# Mutating a nanobody against a Photorhabdus CDI immunity protein

The target was a CDI immunity protein domain-containing protein from Photorhabdus, and the sequence used may represent just one domain. The site spanned helices, loops and a little β-strand, mixing charged and hydrophobic side chains.

Target sequence: MNKEQISWLMTTKDYLYQDHGRDLYDVIYATLSEDKMSYKLFLKMASEGHGFSPSEGFSYALDQDWDIPEEFNEVTFFLGEYESLSISPNHFVQLMQYITDAYIQAYPNDKASVELYMEQLRERYP

Starting nanobody (VHH): QVQLQESGGGLVQAGGSLRLSCAASGSVSSFKFMGWYRQAPGKQREFVAISYGDEGYEAGSVKGRFTISRDNAKNTVYLQMNSLEPEDTAVYYCNVQYGPRDYWGQGTQVTVSA

Co-folded model of the target and the binder:
């Protein structure tokens, strides 16, 4: 995927890096820049509680990735053999809303579907 | 743990078709992500397609020619490859994700002759 197709995402980098969203940005960037899925599918998966691994040794986990989903209390990022960063589920939702707002500006025809997924995500992690 | 068995590779002429299969077995009852990667000689492993639930996504390089599908009852993912080109020659790897872990098959060779 070329820089023009992901330029909307790149506008979010400074905000995310400054607000504990570095690893989240990097996971989404790796996923989209390597053409592994659309942002819309990525967001749908998150709204259903599933994280993703864009490359070996680089991943993040949501509640359905935990052995006991009911014990989920943080969004965890993994880099190699060690946990890199964790953020609260509520903060994850706030960061995903910020990213989704940028996506909507670039792809307004997808607004209804991504807003539905964001509503589902907010209901999942109030 | 998880065992992956790929099949369906082989030698085919340009313009031809192949269907790859990957059956997953082991201690887990289902996988959310099942997909395909490929690696041509001297190149890095490249994403081809991923299945999530009823959704499928194929990389732009194979869009319209390759189609991913799955049979959840069999824990099996398929890659239908049509209009094959010599540039599709590679070892194709099945990948599944379960939690934070990736599982990889041994690979199946696809060779497309001019």

All structures and binding effects described here were computed, not measured in an experiment. Numbering runs sequentially along each chain and follows no antibody scheme. Every mutation was made in the nanobody, on the current lead, and judged against that lead. The first lead was the starting design, which could not be placed reliably on the target.

## Step 1: Pro100→Arg

With Pro100→Arg in CDR3, predicted affinity rose, and the variant became the current lead. The nanobody now settled into a defined orientation, with Arg100 against the target's Ala61, Asp65 and Phe78. A long cationic side chain plausibly suited this partly aromatic, partly acidic patch, although no salt bridge appeared. Removing proline may also have freed the loop's backbone.

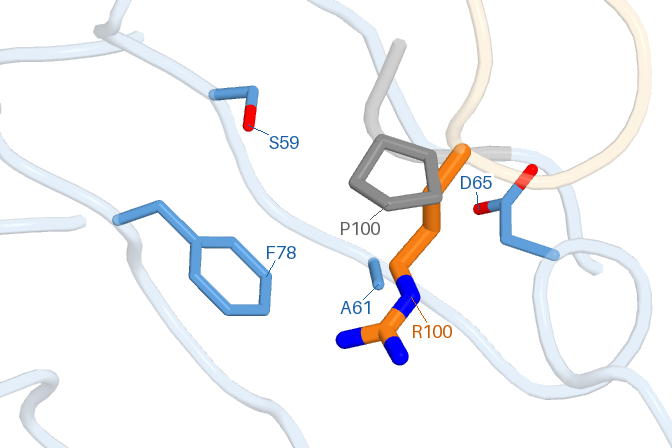
Pro100→Arg, with the old side chain in gray, the new one in orange, and target residues including Ala61, Asp65 and Phe78 in blue. The close-ups each come from a single predicted structure, whose polar contacts are dashed; the text follows the consensus of the predictions, so the two can differ.

## Step 2: Tyr52→Lys

Tyr52→Lys in CDR2 sharply reduced predicted binding and was discarded. The tyrosine had rested against the target's Met45, Glu48 and His50 and hydrogen-bonded to Glu48. With lysine, the complex lost any reliable arrangement. A positive charge near Glu48 might have looked attractive, but it apparently could not replace the broad, rigid ring.

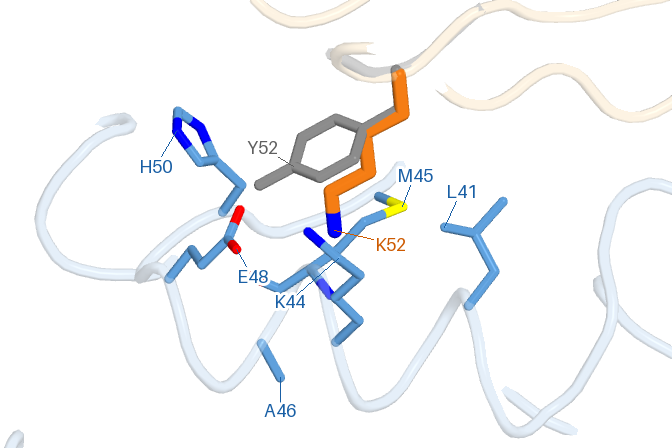
Tyr52→Lys, with the variant superimposed on the earlier design's pose, beside target Met45, Glu48 and His50.

## Step 3: Tyr52→Leu

Predicted affinity fell steeply with Tyr52→Leu, so tyrosine stayed. Again no convincing binding mode emerged. Leucine offered hydrophobic bulk for the target's Met45, but neither an aromatic face for His50 nor a hydroxyl for Glu48. Both replacements suggested a need for the ring, its hydroxyl or the two together.

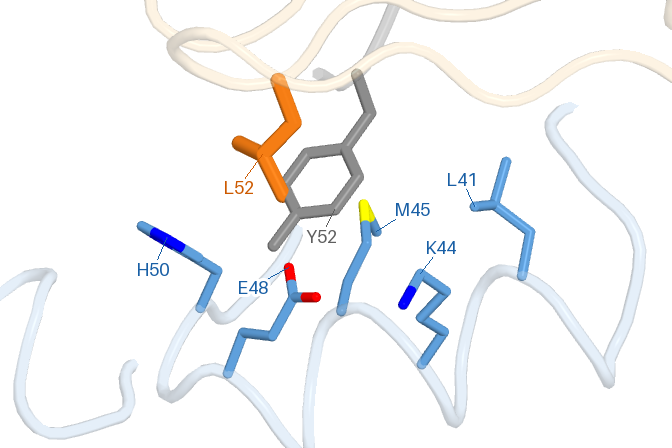
Tyr52→Leu, shown with target Leu41, Met45, Glu48 and His50.

## Step 4: Gly99→Lys

Gly99→Lys in CDR3 was predicted to boost binding and joined Arg100 in the current lead. Glycine had only grazed the target's Asp65, whereas lysine formed a hydrogen bond to the backbone of Trp66. With Asp65 and Asp67 flanking that tryptophan, a positive donor was probably also welcome electrostatically.

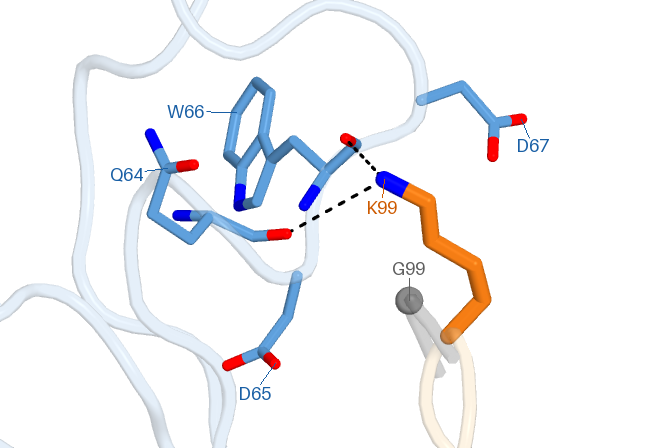
Gly99→Lys beside target Gln64, Asp65, Trp66 and Asp67.

## Step 5: Tyr57→Lys

Tyr57→Lys in CDR2 lowered predicted affinity and was not kept. Tyrosine had lain along the target loop of Asp35, Lys36, Met37 and Ser38, hydrogen-bonding to Asp35. Lysine formed a salt bridge with Asp35 but let go of the rest.

Elsewhere, the nanobody's Lys32 gained a salt bridge to target Glu48, while its Tyr52 lost packing against Glu48 and His50 and its Glu55 parted from Leu41. The new ion pairs seemingly did not repay the loss of close fit.

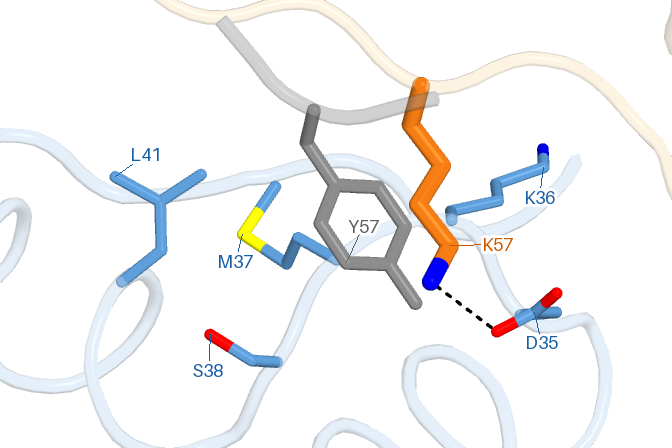
Tyr57→Lys next to the target loop from Asp35 to Ser38.

## Step 6: Tyr57→Leu

Predicted binding was greatly reduced by Tyr57→Leu, and the current lead stood. The tyrosine's contacts with the target's Asp35 to Ser38 loop gave way to a complex with no dependable orientation. Hydrophobicity alone appeared insufficient for this largely polar loop.

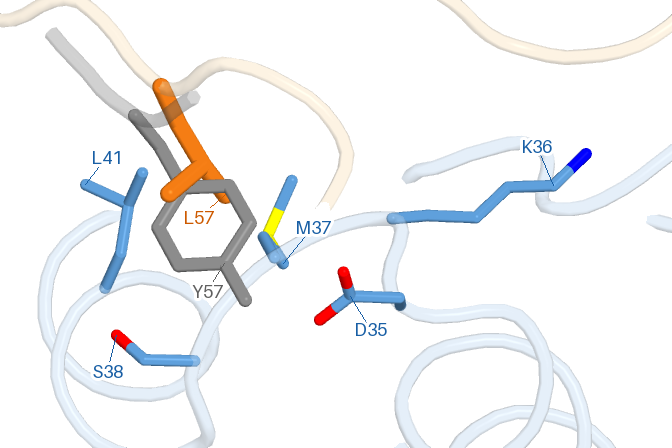
Tyr57→Leu with target Asp35, Lys36, Met37 and Ser38.

## Step 7: Tyr57→Phe

Tyr57→Phe was predicted to diminish binding and was set aside. The ring still lay against the target's Asp35, Lys36 and Met37, but the hydrogen bond to Asp35 and the contact with Ser38 were gone. Since the side chains differ only by a hydroxyl, that group very likely contributed.

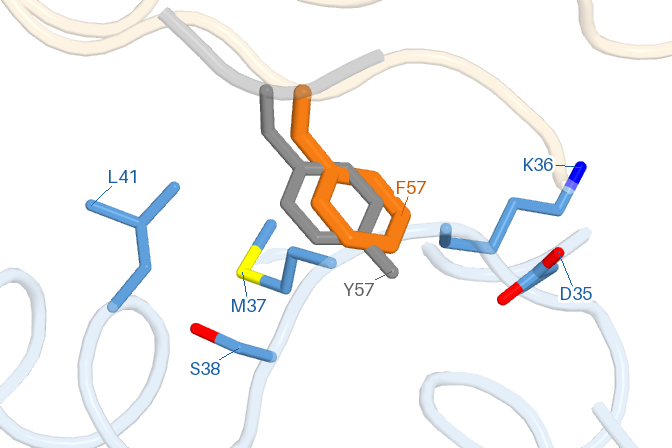
Tyr57→Phe alongside target residues Asp35 to Ser38 and Leu41.

## Step 8: Phe33→Ile and Glu55→Asp

Phe33→Ile in CDR1 and Glu55→Asp in CDR2 were made together, and predicted affinity rose greatly. Both passed into the current lead. Phe33 had touched the target's Met45 and Phe52, while the smaller isoleucine retained only Met45. Asp55 kept the glutamate's contacts with target Leu41 and Lys44 and added a salt bridge to Lys44.

The shorter acid may have positioned its carboxylate better, and isoleucine may have eased crowding. Neither mutation was tried alone, so the gain could not be assigned to either.

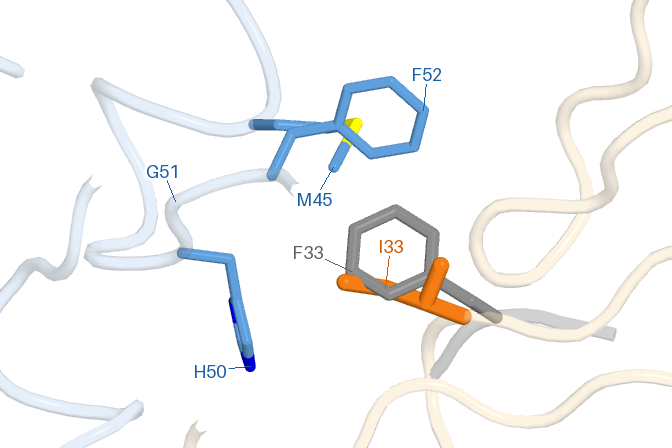
Phe33→Ile near target Met45, His50, Gly51 and Phe52.

## Step 9: Asp55→Tyr

With Asp55→Tyr, predicted affinity fell, and aspartate was retained. Tyrosine still leaned on the target's Leu41 and Lys44 but could not form the salt bridge. This argued for the value of a well-placed negative charge, without settling how the previous gain had been shared.

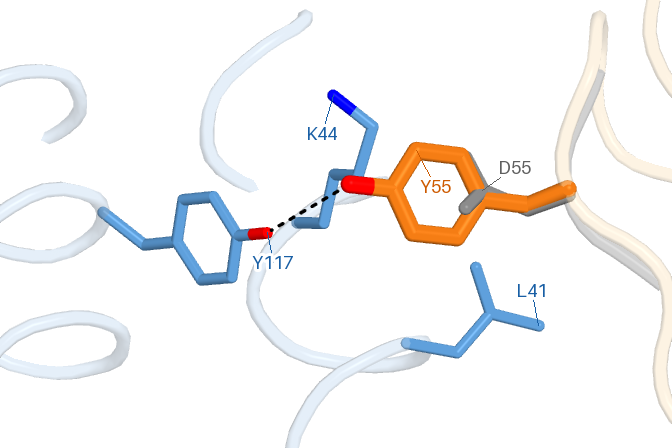
Asp55→Tyr with target Leu41, Lys44 and Tyr117.

## Step 10: Ala59→Val

Ala59→Val in CDR2 left predicted binding essentially unchanged and was not carried forward. Valine made fuller contact with the target's Asp35, which alanine had merely brushed, but the nanobody's framework residue Phe47 lost its own contact with that aspartate. One contact seemed simply to have replaced another.

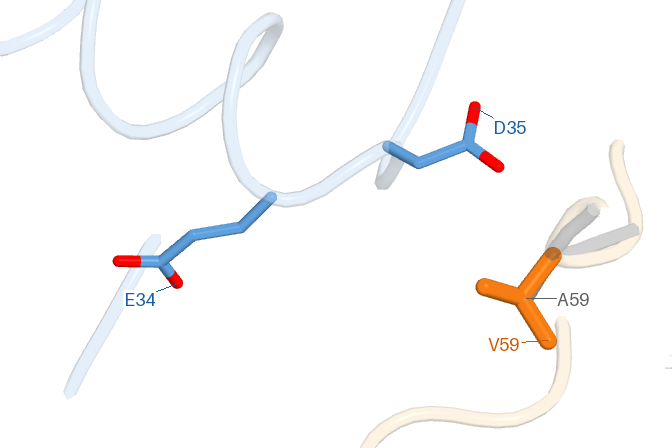
Ala59→Val beside target Glu34 and Asp35.

## Step 11: Arg100→Met

Predicted affinity held about level with Arg100→Met, so the current lead kept arginine. By now Arg100 lay against the target's Ala61, Asp65, Trp66 and Phe78. Methionine retained Ala61 and Asp65 and exchanged the others for Tyr60. Charge therefore looked dispensable here, and the earlier gain over proline more likely reflected a long side chain or a freer backbone.

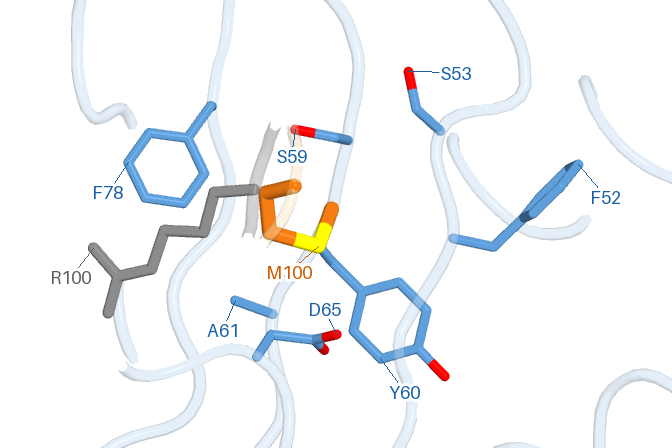
Arg100→Met among target residues including Tyr60, Ala61, Asp65 and Phe78.

## Step 12: Tyr57→Ala

Tyr57→Ala reduced predicted binding and was dropped. Of the target loop that tyrosine had covered, alanine reached only Met37, and the hydrogen bond to Asp35 disappeared. Alanine nevertheless cost less than leucine had on an earlier lead, perhaps because a gap was easier to accommodate than ill-fitting bulk, though the different backgrounds blurred that comparison.

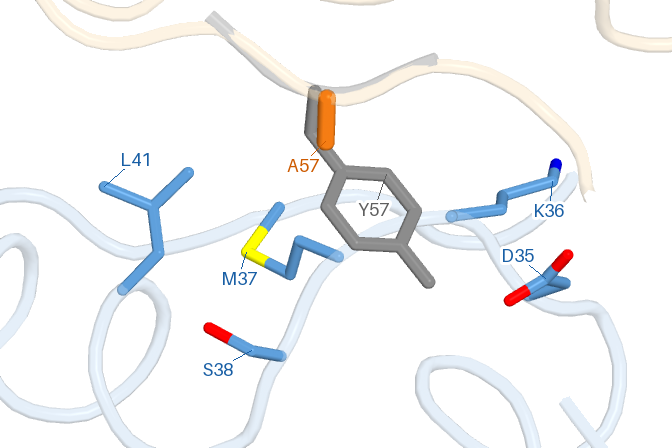
Tyr57→Ala with target Met37 and its neighbours Asp35, Lys36 and Ser38.

## Step 13: Tyr57→Asp

Predicted affinity fell with Tyr57→Asp, leaving the current lead in place. Aspartate touched the target's Met37 and hydrogen-bonded to the Ser38 backbone, but gave up Asp35 and Lys36. New contacts from the nanobody's Ile33 to target Phe52, and from its Ile50 to Met37, did not compensate. Besides covering less surface, the acid may have been repelled by Asp35.

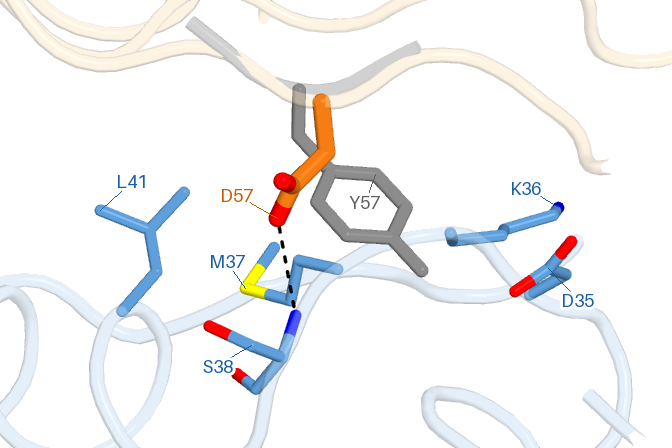
Tyr57→Asp beside target Asp35, Lys36, Met37 and Ser38.

## Step 14: Tyr57→Asp and Asp102→Ser

Combining Tyr57→Asp with Asp102→Ser in CDR3 was predicted to diminish binding severely, and neither was adopted. Asp57 again traded the tyrosine's contacts for target Met37 and the Ser38 backbone, this time bonding to the Ser38 side chain too. The nanobody's Ile50 gained contact with Met37, and its Lys99 settled against Trp66.

Asp102 had only skimmed the target's Ser53, and serine made no lasting contact. The larger fall than with Tyr57→Asp alone implicated Asp102→Ser, at least in this combination, but the contacts did not explain why.

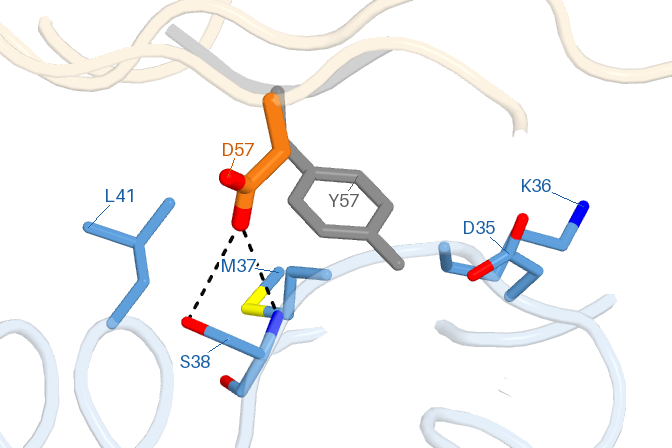
Tyr57→Asp in the double mutant, with target residues Asp35 to Ser38 and Leu41.

## Step 15: Tyr57→Arg

Tyr57→Arg brought a large fall in predicted affinity and was rejected. Arginine kept only Met37 of the tyrosine's target partners and formed no salt bridge with Asp35. In CDR3, Lys99 gained packing against target Trp66 while Arg100 lost Asp65. As with lysine, length and positive charge seemed poor substitutes for a flat ring.

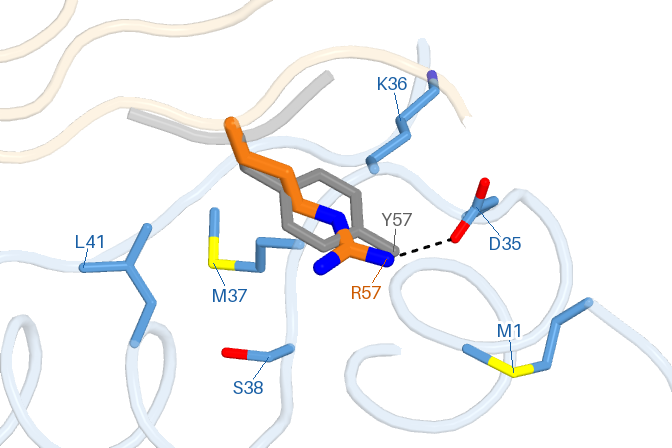
Tyr57→Arg with target residues including Asp35, Met37 and Ser38.

## Step 16: Tyr57→Ser

Predicted binding was reduced with Tyr57→Ser, so tyrosine remained. Serine hydrogen-bonded to the backbone of the target's Lys36 in place of the tyrosine's broad contact, and the nanobody's Phe47 lost touch with Asp35. A hydroxyl apparently needed the ring to carry it out to Asp35 and cover the loop along the way.

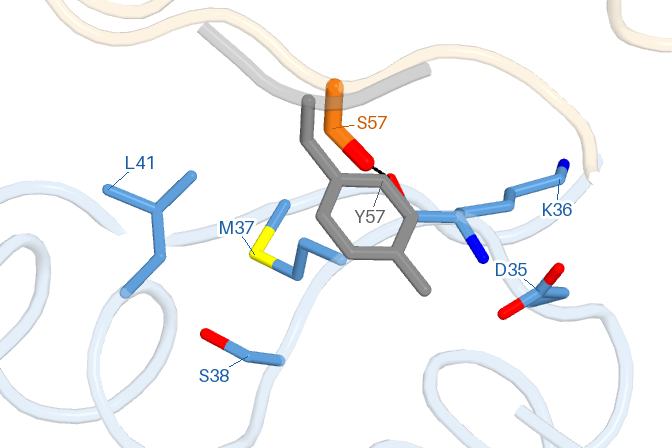
Tyr57→Ser near target Asp35, Lys36, Met37 and Ser38.

## Step 17: Tyr98→Phe

Tyr98→Phe in CDR3 made no appreciable difference to predicted binding, and the current lead was retained. Neither ring engaged the target consistently, which probably made the hydroxyl expendable here. The nanobody's Arg100 lost its contact with target Asp65 at no evident cost.

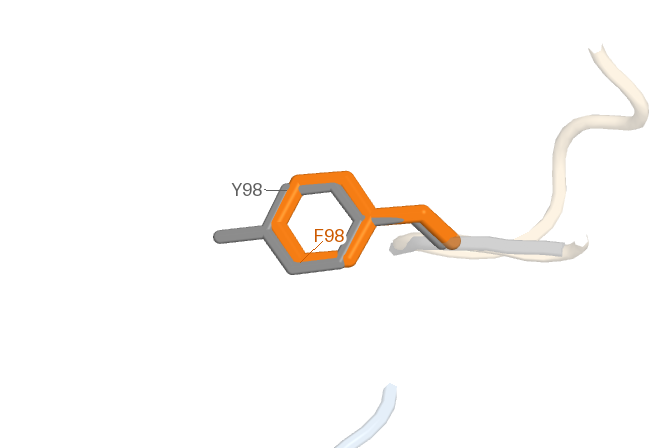
Tyr98→Phe, with no target residue near enough to be drawn.

## The final design: Phe33→Ile, Glu55→Asp, Gly99→Lys and Pro100→Arg

The best design overall was the lead established in step 8. Its predicted binding was greatly improved over the start, and its interface was modelled with confidence.

Final sequence: QVQLQESGGGLVQAGGSLRLSCAASGSVSSFKIMGWYRQAPGKQREFVAISYGDDGYEAGSVKGRFTISRDNAKNTVYLQMNSLEPEDTAVYYCNVQYKRRDYWGQGTQVTVSA

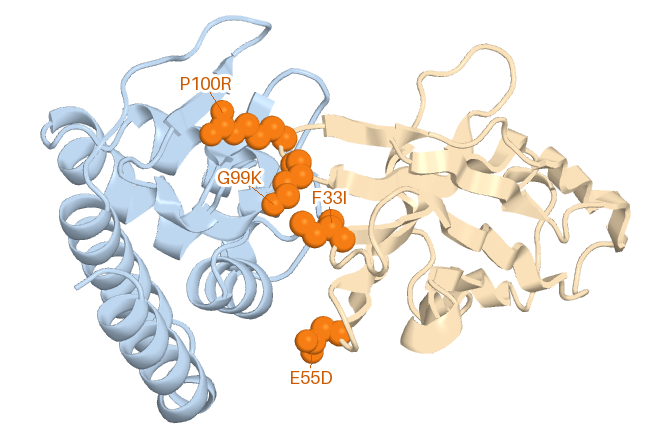
The whole final complex, with the target in pale blue, the nanobody in pale orange and the side chains that differ from the start as orange spheres.

## What this target wants from a binder

The predictions favored tyrosines at nanobody positions 52 and 57. In the final model, Tyr52 lay against the target's Leu41, Met45, Glu48 and His50, hydrogen-bonding to the last two, while Tyr57 covered Asp35 to Ser38 and bonded to Asp35. Between them, the preferred residue was a short acid at 55, paired with target Lys44. It came together with isoleucine at 33, against Met45.

In CDR3, the predictions favored lysine at 99, donating hydrogen bonds to the target backbone at Gln64 and Trp66. Position 100 suited a long side chain near target Ala61, with arginine and methionine serving about equally.

Other contacts were never probed by mutation. The nanobody's Lys32 formed a salt bridge with target Glu48, its Ile50 and Gln97 met Phe52, and Gln97 also bonded to the Ser53 backbone. Its framework residues Phe47 and Gly60 engaged target Asp35.

Extra bulk at nanobody position 59 and removal of the hydroxyl at 98 brought no predicted benefit. The predictions argued against proline at 100, tyrosine at 55 and, more tentatively, serine at 102. Most consistently, they disfavored replacing Tyr52 or Tyr57, even when the substitute at 57 made a new salt bridge or hydrogen bond of its own.